Biochemist: The target is an Activator of Hsp90 ATPase-like protein from Flavobacterium, with this sequence: MSAKIIHKTVNLKASPERVWQVLLESPYIEEWYAEFGEDLKVETDWSPGSKYRVVDKNGFGMIGKIAENVPMKTLSIEPEGMVKDHKDDFESAEAKQLKGNRETYWLSETAEGTKLDIESACSEEYADMMADMWDKALVIIKKLSEK

The starting design is a 94-residue minibinder: SEEEEVKRIKEEYSDVIELLKYENGFLPIVFRYLYKKVKEAGEGGTEEKFREEANEVIEKKAKQVAKEKGIDEEIVKKVFKYQLLIFILEVRKQ

Modelled complex:
Amino acid sequence: MSAKIIHKTVNLKASPERVWQVLLESPYIEEWYAEFGEDLKVETDWSPGSKYRVVDKNGFGMIGKIAENVPMKTLSIEPEGMVKDHKDDFESAEAKQLKGNRETYWLSETAEGTKLDIESACSEEYADMMADMWDKALVIIKKLSEK
Amino acid sequence: SEEEEVKRIKEEYSDVIELLKYENGFLPIVFRYLYKKVKEAGEGGTEEKFREEANEVIEKKAKQVAKEKGIDEEIVKKVFKYQLLIFILEVRKQ
Repeated sequence: MSAKIIHKTVNLKASPERVWQVLLESPYIEEWYAEFGEDLKVETDWSPGSKYRVVDKNGFGMIGKIAENVPMKTLSIEPEGMVKDHKDDFESAEAKQLKGNRETYWLSETAEGTKLDIESACSEEYADMMADMWDKALVIIKKLSEK
Repeated sequence: SEEEEVKRIKEEYSDVIELLKYENGFLPIVFRYLYKKVKEAGEGGTEEKFREEANEVIEKKAKQVAKEKGIDEEIVKKVFKYQLLIFILEVRKQ
């Protein structure tokens, strides 16, 4: 199984501060996270090195850490394991296949607002679905940012 | 009934369900995505069209997983269809 990297870029007519708020803060994060799963719950304080845990209503998800947080510039998340039935799993083959993966957001200030770049790893098998989910999530991010 | 079929598969194939727990954890995400796409197309017959697309996903995935894990393909299909039935029963209650 090979990992694929999804790349997305969107130009937002909003300040980097507003975009950052939409990306990380409630209630905005829940709105665009909904494209990826039902009732996703995120546990993190967003500080570098802190836990990042996201689990859907079925107790399925991912656990890792915040690898980088430079406010209004860069957020990077490093997966370390899987969650199944609300239990963290760092040891299975499935969990270990996450090593080396990242999900990273970059913000750049532009004349009209903010350029947001996203890179996210996923399995080749699900790459088309995940890319479409990102497209739909970015529509929501743009809507919320440009209010 | 489909509820009875879910119970029977769970009882008969509990070991395989456990062996495929990550596949079965991820399938509801795929089914939710497919269901939303079919519903957004707005042509009516949402459940029937969703079942057609979901069964295609199940057939392809079961072939891959059966080969990778050395499990009978028909058993893998039953376990994935078990997850599809659970999804459909949940959607009907909404």

How does it sit on the target?

Structural biologist: The structures and binding effects I describe, however plausible, are computed rather than measured. The binder's first helix supplies most of the interface. Its Phe26, Ile29, Val30 and Tyr33 cover a hydrophobic patch formed by target Phe60, Tyr126, Met129 and Met133. On one side, binder Tyr22 rests against target Met82 and its neighbours. On the other, binder Arg32, Lys36 and Glu40 make polar contacts. The second and third helices add salt bridges.

Biochemist: Does predicted binding rise after p.Tyr33Lys/p.Lys61Leu?

Structural biologist: No, it falls sharply. In the starting design, our baseline, binder Tyr33 lies against target Met129 and Met133 and hydrogen-bonds to Asp132. Binder Lys61, in the second helix, pairs with target Glu125 and hydrogen-bonds to Tyr126. The variant cannot be placed reliably, so its contacts are unknown, and neither substitution can be blamed alone.

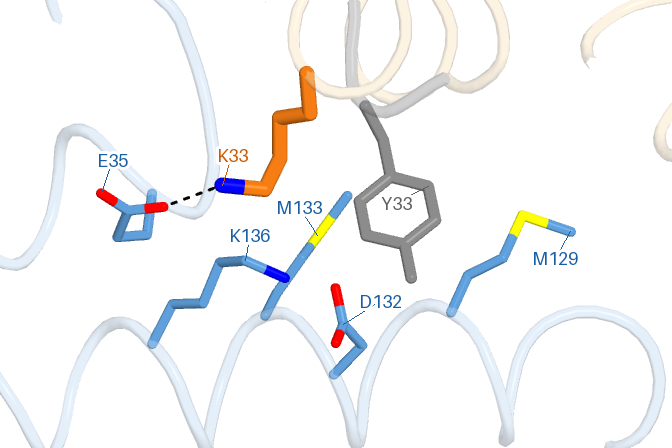
The p.Tyr33Lys site is shown with target Met129, Asp132 and Met133, with the old side chain gray, the new one orange and target residues blue. Only one of the repeated predictions is pictured each time, with dashes for its possible hydrogen bonds; some don't hold up in repeat predictions, and the text doesn't count them.

Biochemist: Should p.Glu40Gln/p.Gln64Ile be considered a downgrade from the baseline?

Structural biologist: No, it is predicted to be a lateral move, and the baseline stays. Binder Glu40's salt bridge with target Lys136 fades to a glancing contact, and binder position 64, in the second helix, gives up a light touch on target Glu125. Binder Phe26 also reaches target Met82. The salt bridge seems dispensable, unless the other changes offset its loss.

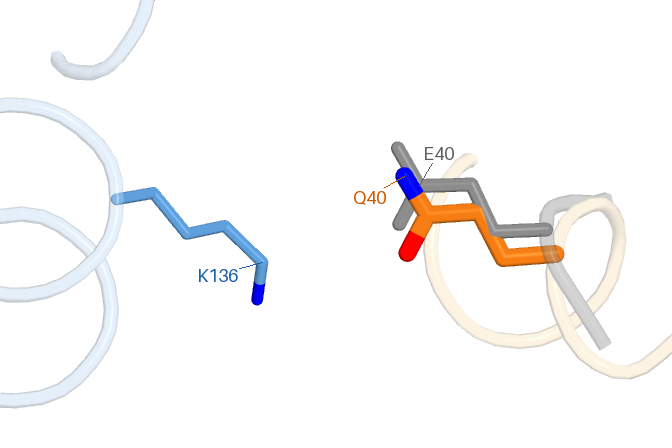
The p.Glu40Gln site is shown with target Lys136.

Biochemist: How does p.Tyr33Met compare with the baseline in affinity?

Structural biologist: Its predicted affinity falls far short, and no dependable bound arrangement emerges. This variant isolates binder Tyr33, and a flexible hydrophobic replacement is evidently not enough. I infer that the site suits a ring against target Met129 and Met133 together with a hydroxyl for Asp132, though their shares cannot be separated.

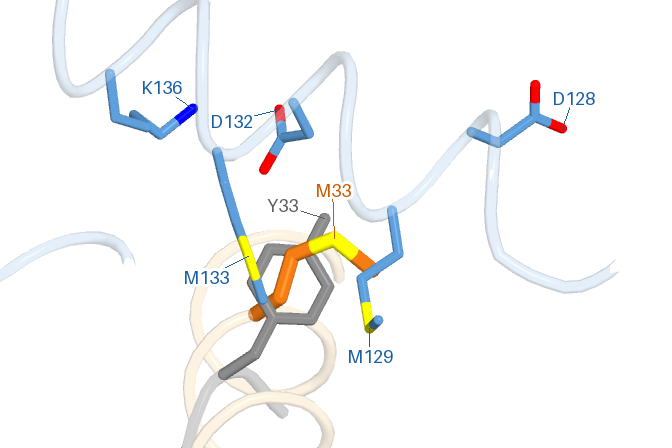
The p.Tyr33Met site is shown with target Met129, Asp132 and Met133.

Biochemist: Tag p.Gly25Asn as better, worse or a tie.

Structural biologist: Worse, by prediction. Binder Gly25, in the first helix, only grazes target Phe60 and Lys84. Asparagine settles against that phenylalanine, but the salt bridge from binder Glu90 to target Lys57 disappears. A side chain here may nudge the binder out of position, so an added contact need not be a gain.

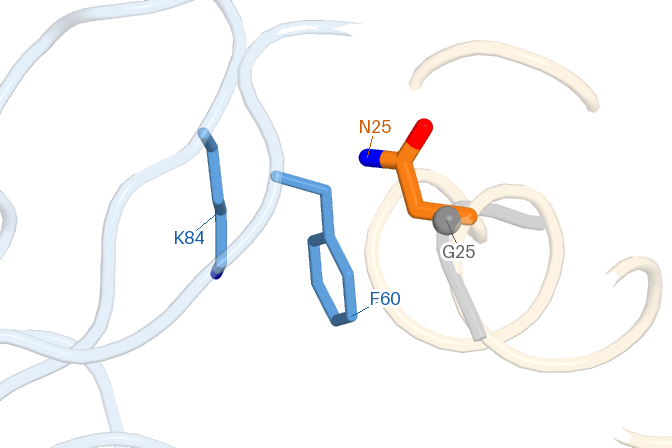
The p.Gly25Asn site is shown with target Phe60 and Lys84.

Biochemist: How does p.Gly25Trp look for binding?

Structural biologist: Very poor; predicted binding deteriorates greatly. Tryptophan meets target Phe60 and hydrogen-bonds to target Asp56, yet binder Phe26 and Ile29 both lose their hold on Phe60, and binder Glu90 again loses its salt bridge. The large ring appears to displace its neighbours. Together with asparagine, it suggests that there is little room here.

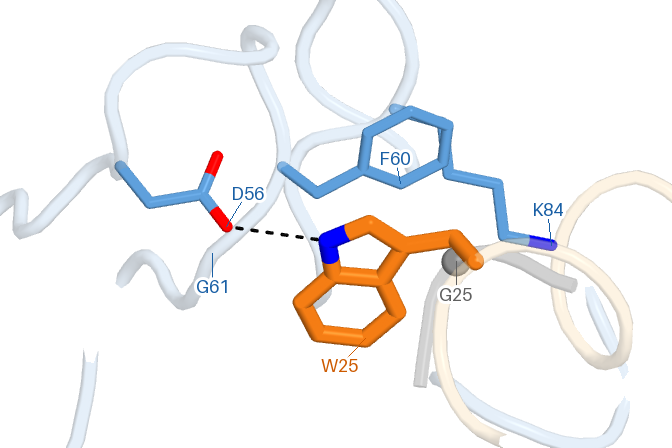
The p.Gly25Trp site is shown with target Asp56, Phe60, Gly61 and Lys84.

Biochemist: Does binding rise after p.Ile29Val/p.Val30Ala?

Structural biologist: No, it is predicted to fall. Binder Ile29 normally rests on target Phe60, and binder Val30 on target Tyr126 and Met129. The new valine merely brushes target Phe36, Asp56 and Met133, while the alanine hardly reaches Met129. Shortening both side chains probably leaves the hydrophobic patch underfilled.

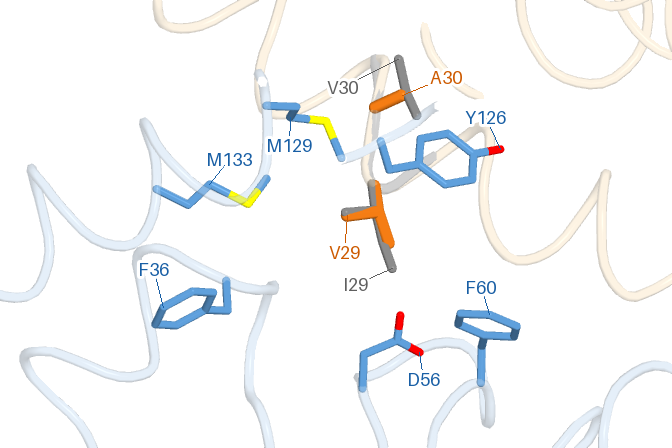
The p.Ile29Val/p.Val30Ala sites are shown with target Phe60, Tyr126, Met129 and Met133.

Biochemist: Is p.Asn24Leu a downgrade from the baseline?

Structural biologist: No, it is a predicted upgrade and becomes the baseline. Neither residue at this first-helix position keeps a contact with the target, so contacts do not explain the gain. Leucine favors helices more than asparagine does and might steady the binding helix next to its glycine.

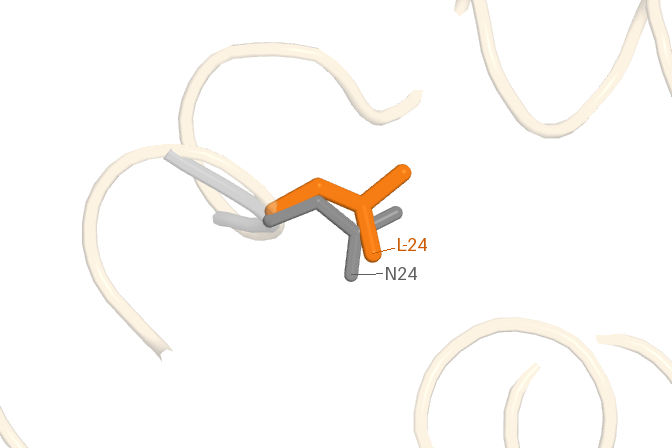
The p.Asn24Leu site is shown, with no target residue near enough to draw.

Biochemist: How does p.Ile29Leu/p.Arg32Phe compare with that baseline?

Structural biologist: It falls short in predicted affinity. Binder position 29 shifts from target Phe60 to Met129 and Met133. Binder Phe32 lies along target Gly37 and Glu38 as arginine does, but cannot supply the hydrogen bond to the backbone of target Ala34, or a positive charge beside the glutamate. Either substitution could be responsible.

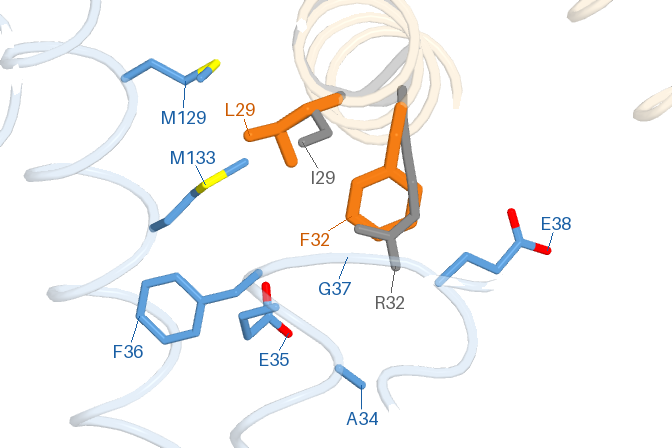
The p.Ile29Leu/p.Arg32Phe sites are shown with target Ala34, Gly37, Glu38, Met129 and Met133.

Biochemist: Is p.Gly25His/p.Val30Lys better, worse or a tie?

Structural biologist: Far worse in the prediction, with no trustworthy placement from which to read contacts. Histidine adds bulk where binder Gly25 skims target Phe60, and lysine puts a charge where binder Val30 meets target Tyr126 and Met129. Both are plausible liabilities, but this variant does not separate them.

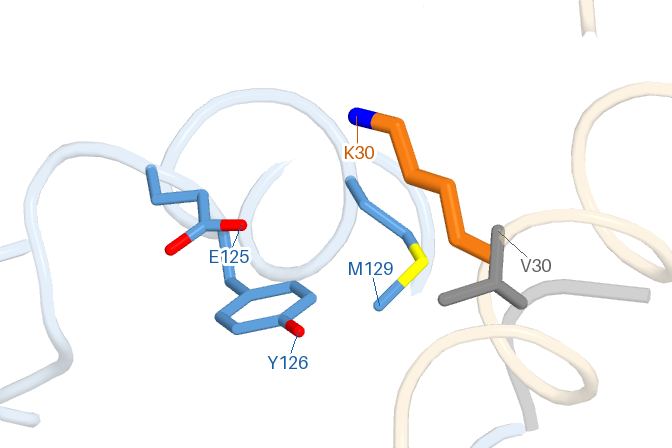
The p.Val30Lys site is shown with target Glu125, Tyr126 and Met129.

Biochemist: How does p.Tyr22Arg/p.Lys69Arg look for binding?

Structural biologist: Poor; modelled binding deteriorates. Binder Tyr22 nestles among target Met82, Lys84, Asp89 and Glu94 and hydrogen-bonds to Asp89, whereas arginine keeps only Glu94. In the second helix, binder Lys69's salt bridge to that glutamate dwindles to a faint touch. Binder Lys61 also stops packing against target Glu125. Binder Phe26 gains target Met82, and binder Glu23 no longer sits near the like charge of target Glu94, but apparently this does not compensate.

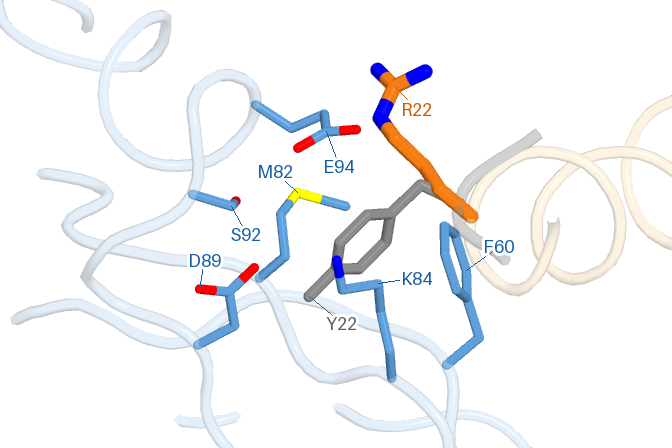
The p.Tyr22Arg site is shown with target Met82, Lys84, Asp89 and Glu94.

Biochemist: Does binding rise after p.Glu23Thr/p.Tyr33Asp?

Structural biologist: No, it is predicted to fall steeply, and the binder has no clear position on the target. Removing binder Glu23 could relieve repulsion from target Glu94, but any benefit is hidden. Aspartate at binder position 33 discards the ring and would put a negative charge near target Asp132. It is the likelier culprit, though it is not isolated here.

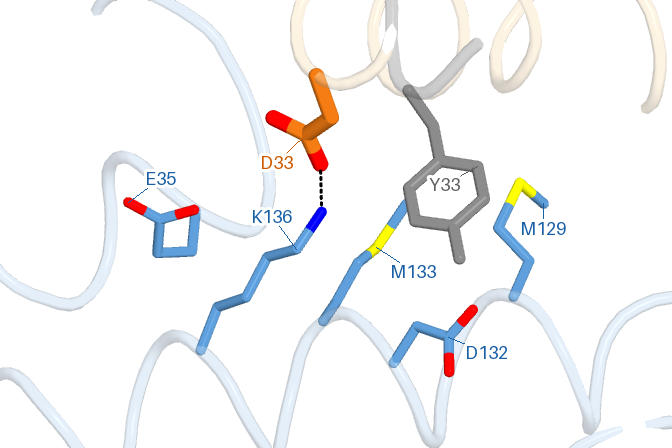
The p.Tyr33Asp site is shown with target Met129, Asp132 and Met133.

Biochemist: Should p.Tyr33Asn/p.Glu90Asp count as a downgrade?

Structural biologist: Yes, a predicted downgrade. Binder Asn33 keeps target Met129 but loses Met133 and Asp132. Binder Asp90, in the third helix, preserves the bridge to target Lys57 while lying near the like charge of target Glu38. Binder Arg32 loses its packing on that glutamate, and binder Phe26 gains target Met82. The result fits a preference for tyrosine, although the contacts do not explain why this pair suffers less than methionine alone.

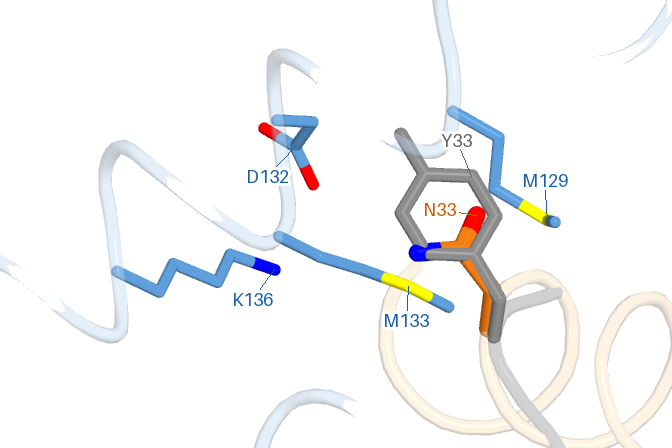
The p.Tyr33Asn site is shown with target Met129, Asp132, Met133 and Lys136.

Biochemist: How does p.Phe26Met/p.Lys36Arg compare with the baseline?

Structural biologist: It outperforms the baseline in predicted affinity, so both substitutions are carried forward with p.Asn24Leu. Binder Met26 covers target Phe60 and Tyr126 as phenylalanine does, and binder Arg36 retains the salt bridge to target Glu35. Binder Tyr22 actually loses its packing and hydrogen bond with target Asp89. Methionine may adapt better to the patch, or arginine may pair more favorably, but the contacts establish neither.

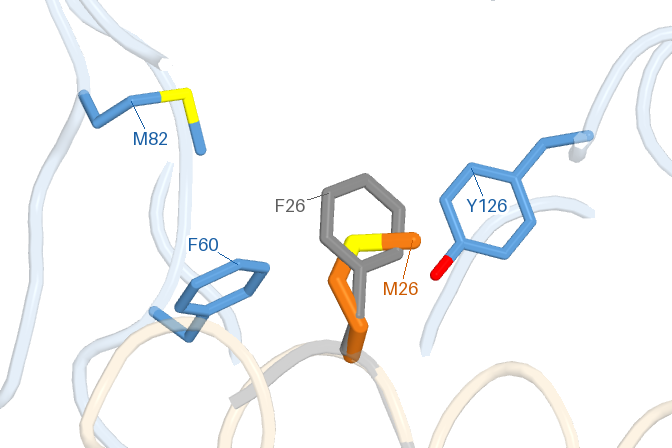
The p.Phe26Met site is shown with target Phe60, Met82 and Tyr126.

Biochemist: Tag p.Lys21Gln as better, worse or a tie.

Structural biologist: A predicted tie, so the baseline keeps its lysine. Both side chains lean on target Lys84 from the first helix, which suggests that this contact depends little on charge.

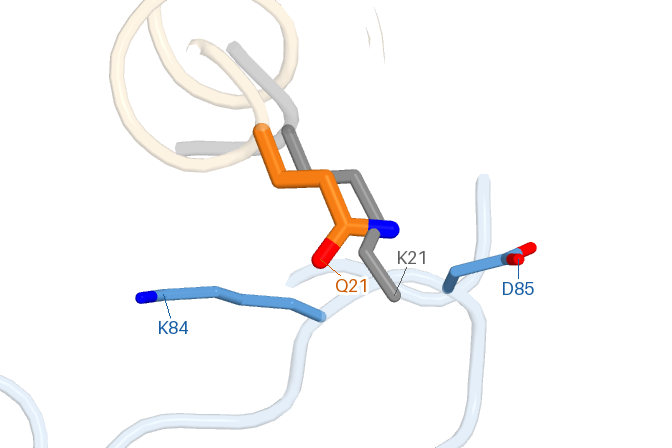
The p.Lys21Gln site is shown with target Lys84 and Asp85.

Biochemist: How does p.Pro28Arg/p.Phe87Tyr look for binding?

Structural biologist: Promising: predicted binding improves, and both substitutions join the baseline. Binder Pro28 scarcely reaches target Asn58, whereas arginine forms a salt bridge with target Glu38, despite the positive target Lys57 nearby. Binder Ile29 adds contact with target Met129, while binder Glu90 comes near the negative target Glu38. Binder position 87, in the third helix, has no lasting target contact either way. The new bridge and the removal of a proline from the first helix are plausible causes, but neither substitution is tested alone.

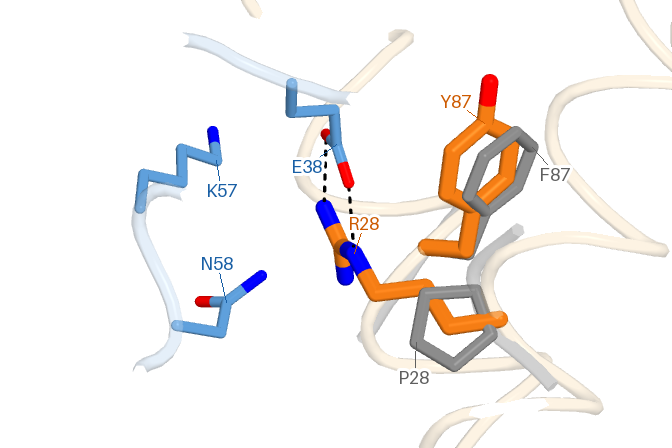
The p.Pro28Arg/p.Phe87Tyr sites are shown with target Glu38, Lys57 and Asn58.

Biochemist: Which design is best overall?

Structural biologist: The one carrying p.Asn24Leu/p.Phe26Met/p.Pro28Arg/p.Lys36Arg/p.Phe87Tyr. It is predicted to bind far better than the starting design, and its interface is modelled with confidence. Its sequence is: SEEEEVKRIKEEYSDVIELLKYELGMLRIVFRYLYRKVKEAGEGGTEEKFREEANEVIEKKAKQVAKEKGIDEEIVKKVFKYQLLIYILEVRKQ

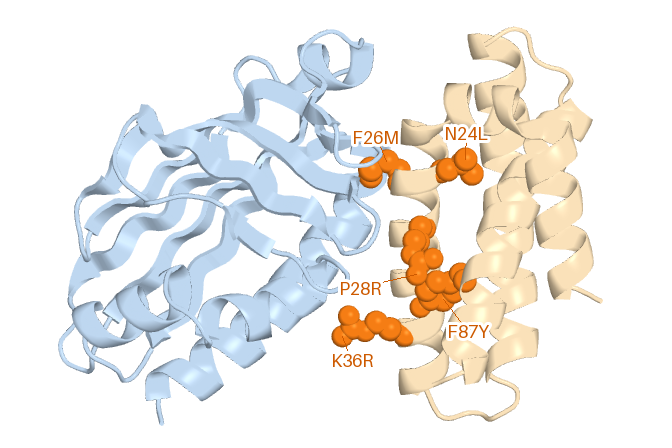
The whole final complex is shown with the target pale blue, the binder pale orange and the side chains that differ from the start as orange spheres.

Biochemist: What does this target want from a binder?

Structural biologist: The predictions favor a helix that fills the patch around target Phe60, Tyr126, Met129 and Met133. On the binder, that means hydrophobic Met26, Ile29 and Val30, flanked by the rings of Tyr22 and Tyr33. The evidence is strongest for Tyr33, whose hydroxyl also reaches target Asp132.

Around that core, they favor complementary charges: binder Arg28 with target Glu38, binder Arg36 with target Glu35, binder Lys61 with target Glu125, and binder Glu90 with target Lys57. Binder Arg32 adds a hydrogen bond to the target's backbone. Leucine is favored at binder position 24 without steady target contact, while binder positions 21 and 40 appear to tolerate glutamine.

The predictions argue most directly against replacing binder Tyr33 or adding bulk at binder Gly25. From paired substitutions, and so less certainly, they also discourage shrinking binder positions 29 and 30, putting a charge into that core, or giving up the binder's Tyr22 ring or Arg32 hydrogen bond.